The target was the addiction module toxin RelE from an unclassified Nostoc.

Target sequence: MYKIEFSPKAERAFSKLSELVREKITLKIDNLTFDPRPPGVKKLKGGKNQYRIRVENYRILYTIEDSILLILIVDLGDRKEIYKNM

Starting nanobody, numbered sequentially along the chain: QVQLQESGGGLVQPGGSLRLSCAASGDISSLNFKGWYRQSPGKQRELVATIHRRGVIIHVYSVKGRFTISRENAKNAWYLQMNSLKPEDTGVYYCHATDRSGQESWGQGTQVTVSS

Predicted structure:
Amino acid sequence: MYKIEFSPKAERAFSKLSELVREKITLKIDNLTFDPRPPGVKKLKGGKNQYRIRVENYRILYTIEDSILLILIVDLGDRKEIYKNM
Amino acid sequence: QVQLQESGGGLVQPGGSLRLSCAASGDISSLNFKGWYRQSPGKQRELVATIHRRGVIIHVYSVKGRFTISRENAKNAWYLQMNSLKPEDTGVYYCHATDRSGQESWGQGTQVTVSS
Repeated sequence: MYKIEFSPKAERAFSKLSELVREKITLKIDNLTFDPRPPGVKKLKGGKNQYRIRVENYRILYTIEDSILLILIVDLGDRKEIYKNM
Repeated sequence: QVQLQESGGGLVQPGGSLRLSCAASGDISSLNFKGWYRQSPGKQRELVATIHRRGVIIHVYSVKGRFTISRENAKNAWYLQMNSLKPEDTGVYYCHATDRSGQESWGQGTQVTVSS
């Protein structure tokens, strides 16, 4: 079972979310501890073993270190912040 | 509304260990997050570690491998084991919880000082 760690950037983003959003994100992350590459995940190019998953309007960017069973949450954010220039 | 009280803080030499305890006034099994924050002089309060009701544990990277969070639902308590302490870990440590509705509860804080 994988352990979860947050980067400083991801920790700050997580702490600013509403409780309802934190709960939904945490449930998704909990599933990653058993299946780090679930159906619907997008593997990012660049050879860093990086992945992106969605939780409603939010995206979670993470890396996987299989040799030590570690998932590092690199960043998370609301889709609205990505589309600020619409 | 759950009331929280920290214990276990103190003065310790670099490389030493402390175990913080958070005692809650009621049942903790229904709380969504049970965790620890810290505040160093002149800095903002920061998350150290938290455990979700479903068992997911989140640590900030700076304490990885040194701090371990745990809980005892039967005792309405959760803990922070702090090993390999550094001067940078000095600060006031707060236990923190959120319930299912998002309401937060904070302890009063316990001082941790890492100094020779």

All structures and effects on binding described here were computed, so they are plausible estimates and not measurements.

## Variant 1: G102Q

Gly102, in the binder's CDR3, only grazed target Glu19. Replacing it with glutamine was predicted to stabilize the complex, and the variant became the incumbent, the design on which further changes were made. Gln102 lay against target Glu19 and Leu20, while binder His52 gained packing against target Glu23. The new side chain probably covered surface that glycine could not reach.

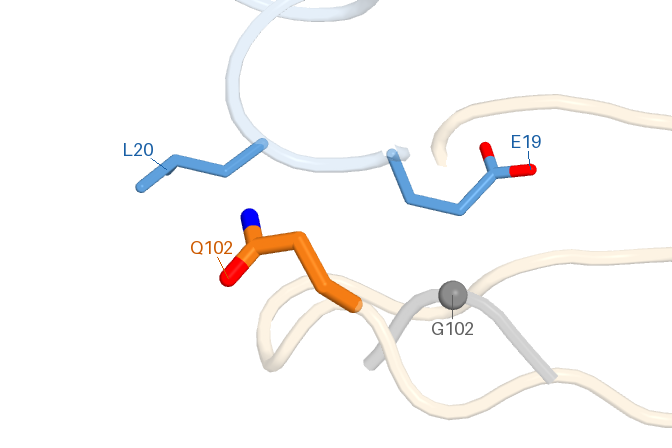
G102Q beside target Glu19 and Leu20, with the old residue in gray, the new side chain in orange and target residues in blue. Throughout, dashed lines are the polar contacts of just the one model drawn; the discussion ignores those that don't recur across predictions.

## Variant 2: H52W+R53L

In the binder's CDR2, His52 hydrogen-bonded to target Glu23 and rested against Glu23, Thr26 and Leu27, while its neighbor Arg53 formed a salt bridge with the same glutamate. With tryptophan and leucine in their places, predicted binding was greatly reduced. No reliable binding pose emerged. Removing both polar partners of Glu23 was a likely cause, although the bulk of tryptophan may also have mattered.

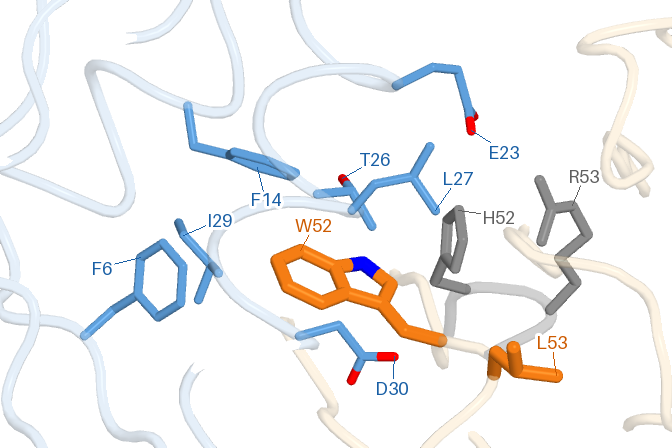
H52W+R53L among target residues including Glu23, Thr26 and Leu27.

## Variant 3: R54Y+V56K

Binder Arg54 touched target Leu27 and formed a salt bridge with Asp30, and binder Val56 sat against target Thr26 and Asp30. Changing these CDR2 residues to tyrosine and lysine was predicted to destabilize the complex severely. The nanobody could no longer be placed with confidence. Lysine kept a positive charge in the loop, but perhaps could replace neither the arginine's ion pair nor the valine's compact fit.

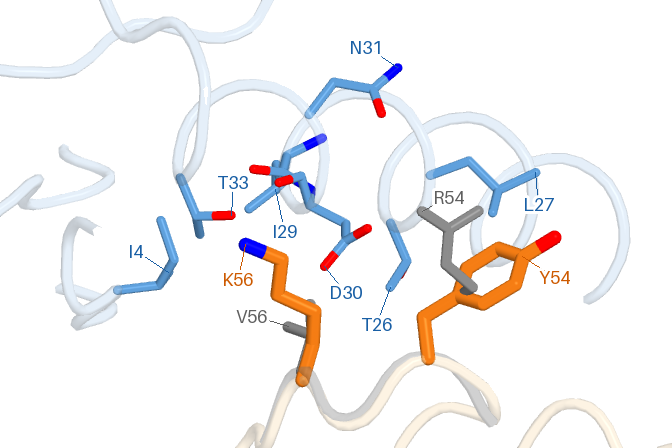
R54Y+V56K laid onto the incumbent's pose, near target Thr26, Leu27 and Asp30.

## Variant 4: E104D

Glu104 in the binder's CDR3 touched target Glu19, bringing like charges close together. When it was shortened to aspartate, predicted binding was sharply reduced, and the pose became uncertain. Aspartate may have retained the repulsion while giving up useful packing, but the contacts did not explain so large an effect.

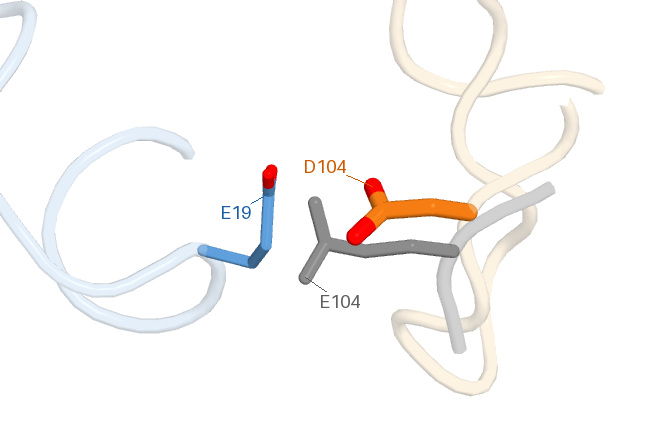
E104D beside target Glu19.

## Variant 5: K34G+Q102Y

Binder Lys34, in CDR1, had no persistent contact with the target, whereas Gln102 lay against target Glu19 and Leu20. Glycine at the first position and tyrosine at the second improved predicted binding, and both were carried forward.

Tyr102 kept the glutamine's contacts and extended them to target Glu23, while Gly34 still made no steady contact. The broad aromatic ring plausibly covered more of the target helix. An indirect benefit from removing the lysine could not be excluded, since the changes came together.

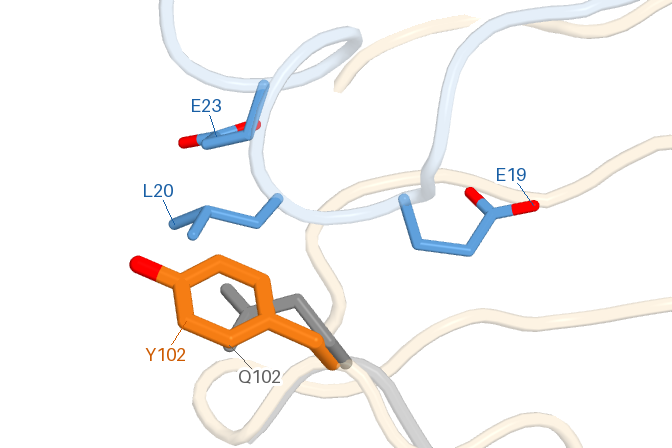
Q102Y with target Glu19, Leu20 and Glu23.

## Variant 6: F33L+R53Q

Phe33 in the binder's CDR1 nestled among target Phe14, Arg22 and Thr26, and binder Arg53 paired with target Glu23. Substituting leucine and glutamine was predicted to destabilize the complex strongly. No dependable arrangement of the two proteins was found. The variant had lost an aromatic ring and a complementary charge, and either loss might have been enough.

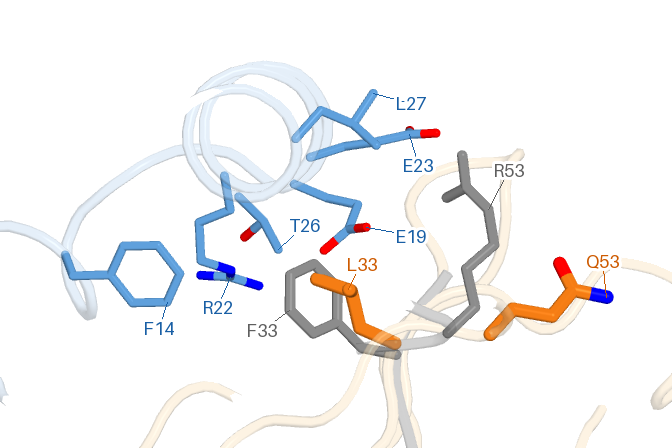
F33L+R53Q with target Phe14, Arg22, Glu23 and Thr26.

## Variant 7: T98V+R100P

In the binder's CDR3, Thr98 touched and hydrogen-bonded to target Glu19, while Arg100 had no lasting partner on the target. With valine and proline at these positions, predicted binding was greatly improved, and the variant became the incumbent.

Val98 stayed against Glu19 without the hydrogen bond, and Pro100 made no steady contact. Valine has nearly the shape of threonine, and a hydrogen bond that competes with water can be worth little. Proline may have stiffened the loop in a favorable conformation. The contacts alone did not explain the gain, and neither change was tested separately.

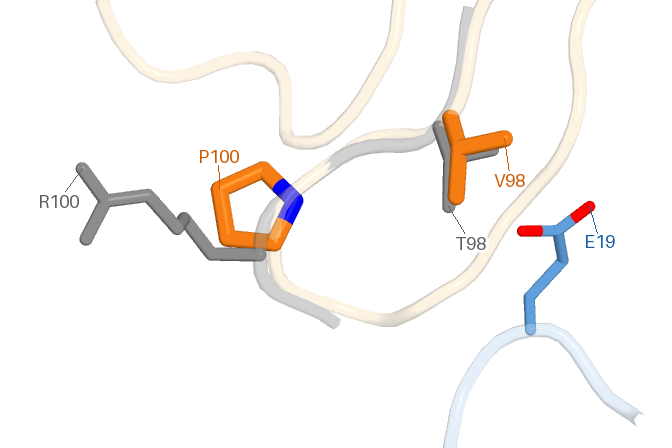
T98V+R100P with target Glu19.

## Variant 8: R54L

In the new incumbent, binder Arg54 lay against target Asp30 and formed a salt bridge with it. Leucine at this position was predicted to destabilize the complex greatly, leaving no trustworthy pose. A hydrocarbon side chain cannot pair with a carboxylate, so the lost salt bridge was the likely reason, as it may have been with tyrosine in variant 3.

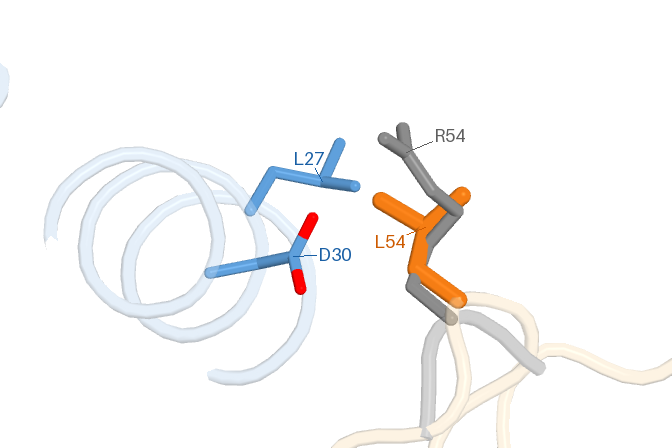
R54L laid onto the incumbent's pose, with target Leu27 and Asp30.

## Variant 9: V56L+I57F

Binder Val56 contacted target Thr26 and Asp30, and the adjacent Ile57 only brushed target Phe6. Enlarging them to leucine and phenylalanine markedly reduced predicted binding.

Leu56 reached target Ile4, Phe6, Thr26 and Ile29 but left Asp30, and Phe57 found no steady partner. Binder Leu47 and Arg54 picked up contacts with target Ser15 and Leu27, respectively, while binder Tyr37 lost a hydrogen bond to target Arg22. The extra bulk may have disturbed the seating of the nanobody, at a cost that the new contacts did not repay.

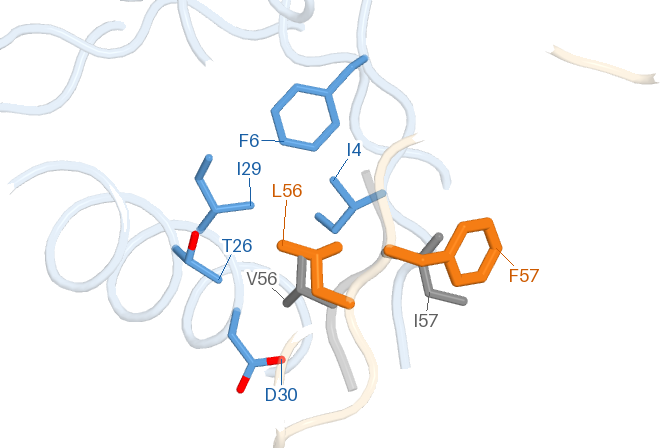
V56L+I57F with target Ile4, Phe6, Thr26, Ile29 and Asp30.

## Variant 10: H52T

Binder His52, which hydrogen-bonded to target Glu23 and also leaned on Thr26 and Leu27, was changed to threonine. This was predicted to destabilize the complex substantially.

The pose shifted, and Thr52 hydrogen-bonded to target Asp30 instead. Binder Phe33 traded target Phe14 for Glu23, and binder Leu47 came against Phe14. The salt bridge from binder Arg53 to Glu23 disappeared, as did the contact of binder Val56 with target Thr26. Histidine's reach and flat ring apparently helped to hold CDR2 in register along the helix.

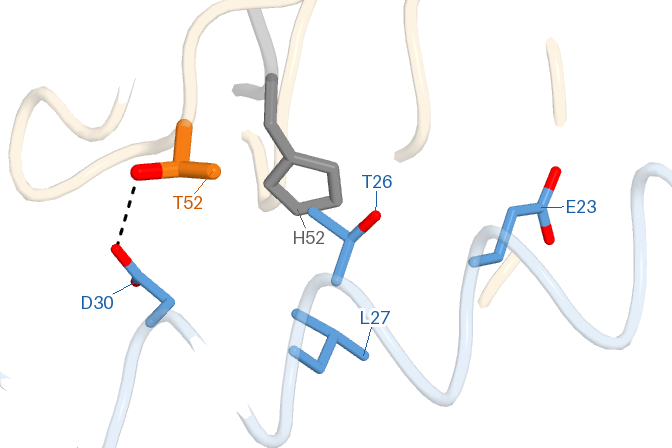
H52T with target Glu23, Thr26, Leu27 and Asp30.

## Variant 11: R54L+Y102G

Leucine replaced binder Arg54, the partner of target Asp30, and glycine replaced binder Tyr102, which covered target Glu19, Leu20 and Glu23. Predicted binding was heavily reduced, with no well-defined pose. R54L had done similar damage alone, so the cost of removing the tyrosine ring could not be separated out.

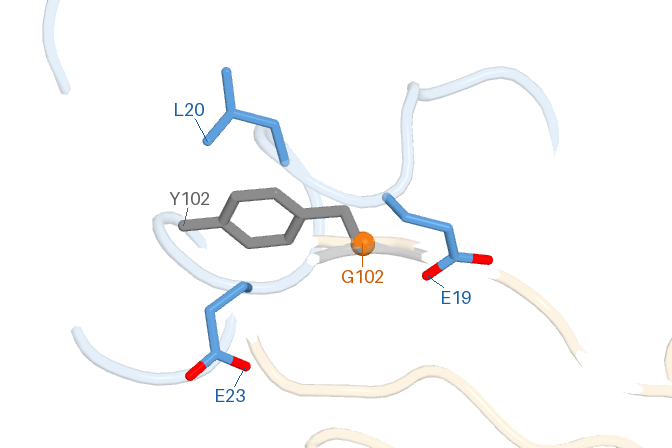
Y102G laid onto the incumbent's pose, with target Glu19, Leu20 and Glu23.

## Variant 12: F33L

Here binder Phe33, seated against target Phe14, Arg22 and Thr26, became leucine with no accompanying change. The complex was predicted to be greatly destabilized, and its geometry was left unresolved. Hydrophobic character alone thus seemed insufficient. A flat ring probably suited the target's phenylalanine and arginine better than a smaller, branched side chain did.

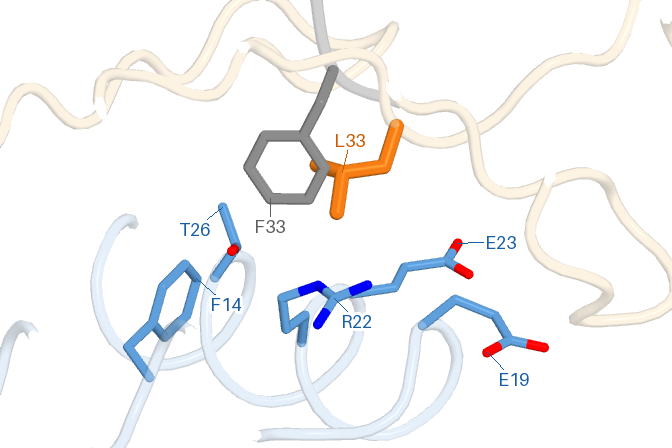
F33L among target residues including Phe14, Arg22 and Thr26.

## Variant 13: F33L+I57Y

The same replacement of binder Phe33 was combined with tyrosine in place of Ile57, which lay at the edge of contact with target Phe6. Predicted binding was again far reduced, and no convincing pose was obtained. Loss of the Phe33 ring could account for this, and an aromatic residue at position 57 did not compensate.

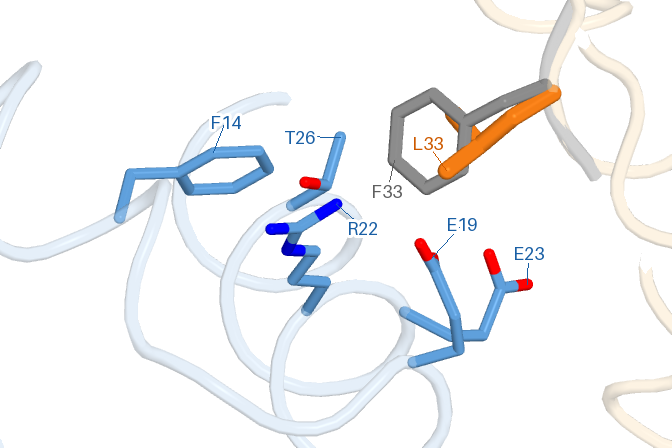
F33L laid onto the incumbent's pose, near target Phe14, Arg22 and Thr26.

## Variant 14: F33G+I58Y

Binder Ile58 rested on target Phe6 and Phe14, sharing the latter with binder Phe33. Glycine at position 33 together with tyrosine at 58 was predicted to destabilize the complex severely. The new contacts could not be assigned reliably. Glycine presumably left a cavity, and tyrosine may have crowded the target's two rings, although its own effect remained unknown.

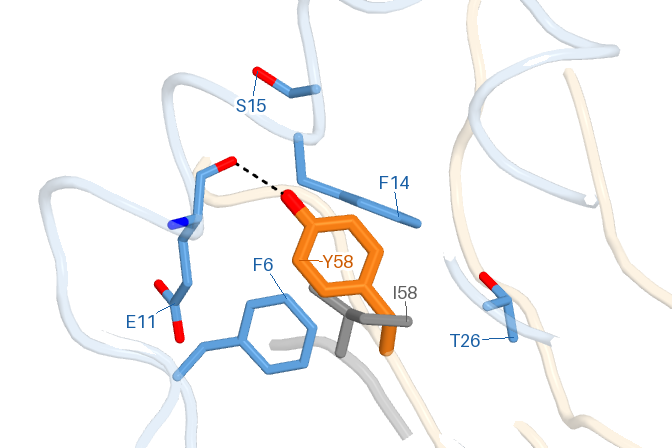
I58Y with target residues including Phe6 and Phe14.

## Variant 15: V56T+Y102K

Binder Val56, against target Thr26 and Asp30, became threonine, and binder Tyr102, over target Glu19, Leu20 and Glu23, became lysine. Predicted binding was steeply reduced, and the nanobody had no clear placement. Although lysine might seem suited to two glutamates, any attraction apparently failed to offset the loss of the ring, the added polarity at position 56, or both.

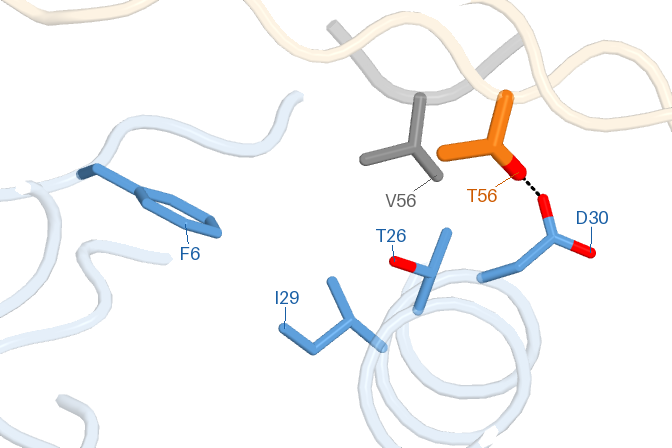
V56T with target Phe6, Thr26, Ile29 and Asp30.

## Variant 16: I57V+Y102D

Valine replaced binder Ile57, which scarcely reached target Phe6, and aspartate replaced binder Tyr102 on the target's Glu19, Leu20 and Glu23. The pair was predicted to destabilize the complex greatly and gave no credible pose. A short acidic side chain beside two glutamates was the more obvious suspect, but the changes were not tested apart.

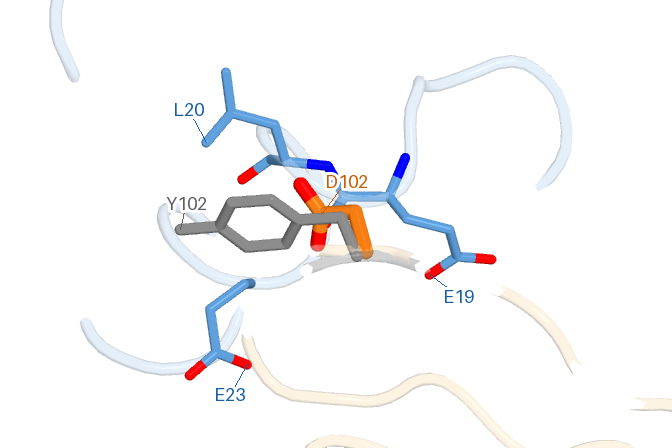
Y102D laid onto the incumbent's pose, with target Glu19, Leu20 and Glu23.

## Variant 17: R53S

Binder Arg53, the salt-bridge partner of target Glu23, was changed to serine. Predicted binding was strongly reduced. Ser53 made no steady contact with the target, and binder His52 came away from target Leu27. The ion pair probably both attracted the helix and helped to position the neighboring histidine, consistent with variants 2 and 6, which also lacked it.

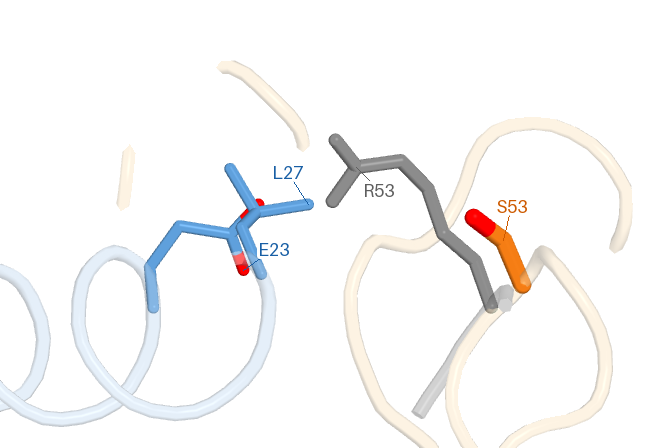
R53S with target Glu23 and Leu27.

## The final design and what the target favored

The best design was variant 7, which differed from the start by K34G+T98V+R100P+G102Y. Its predicted binding was greatly improved over the starting nanobody, and its interface was modelled with confidence.

Final sequence: QVQLQESGGGLVQPGGSLRLSCAASGDISSLNFGGWYRQSPGKQRELVATIHRRGVIIHVYSVKGRFTISRENAKNAWYLQMNSLKPEDTGVYYCHAVDPSYQESWGQGTQVTVSS

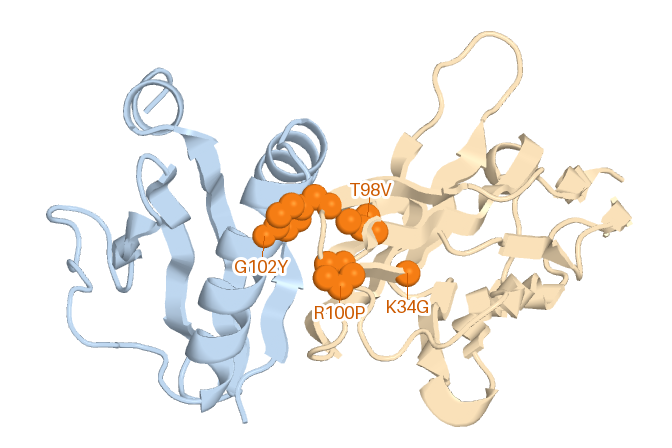
The whole final complex, with the target in pale blue, the binder in pale orange and the side chains that differ from the start as orange spheres.

The predictions favored a binder that followed the target helix from Glu19 to Asp30, answering its acidic residues with polar partners. That meant arginine at binder positions 53 and 54, paired with target Glu23 and Asp30, and histidine at 52, hydrogen-bonded to Glu23. They also favored an aromatic ring at binder position 33, against target Phe14, Arg22 and Thr26. Single changes supported each of these preferences.

Around this core, the binder's aliphatic Val56 met target Thr26 and Asp30, and its Ile58 met target Phe6 and Phe14. Binder framework residues Tyr37, Val60, Tyr61 and Lys64 contacted target Arg22, Glu11, Pro8 and Glu5, respectively, but were never varied. In CDR3, the favored combination was valine at 98, proline at 100 and a broad side chain such as tyrosine at 102, which arrived together with Gly34 in CDR1.

The predictions argued against removing either CDR2 arginine, shrinking binder Phe33 or His52, or shortening binder Glu104 despite its like-charged neighbor on the target. On the weaker evidence of paired changes, they also disfavored added bulk at binder positions 56 to 58, polarity at 56, and a tiny or charged residue at 102.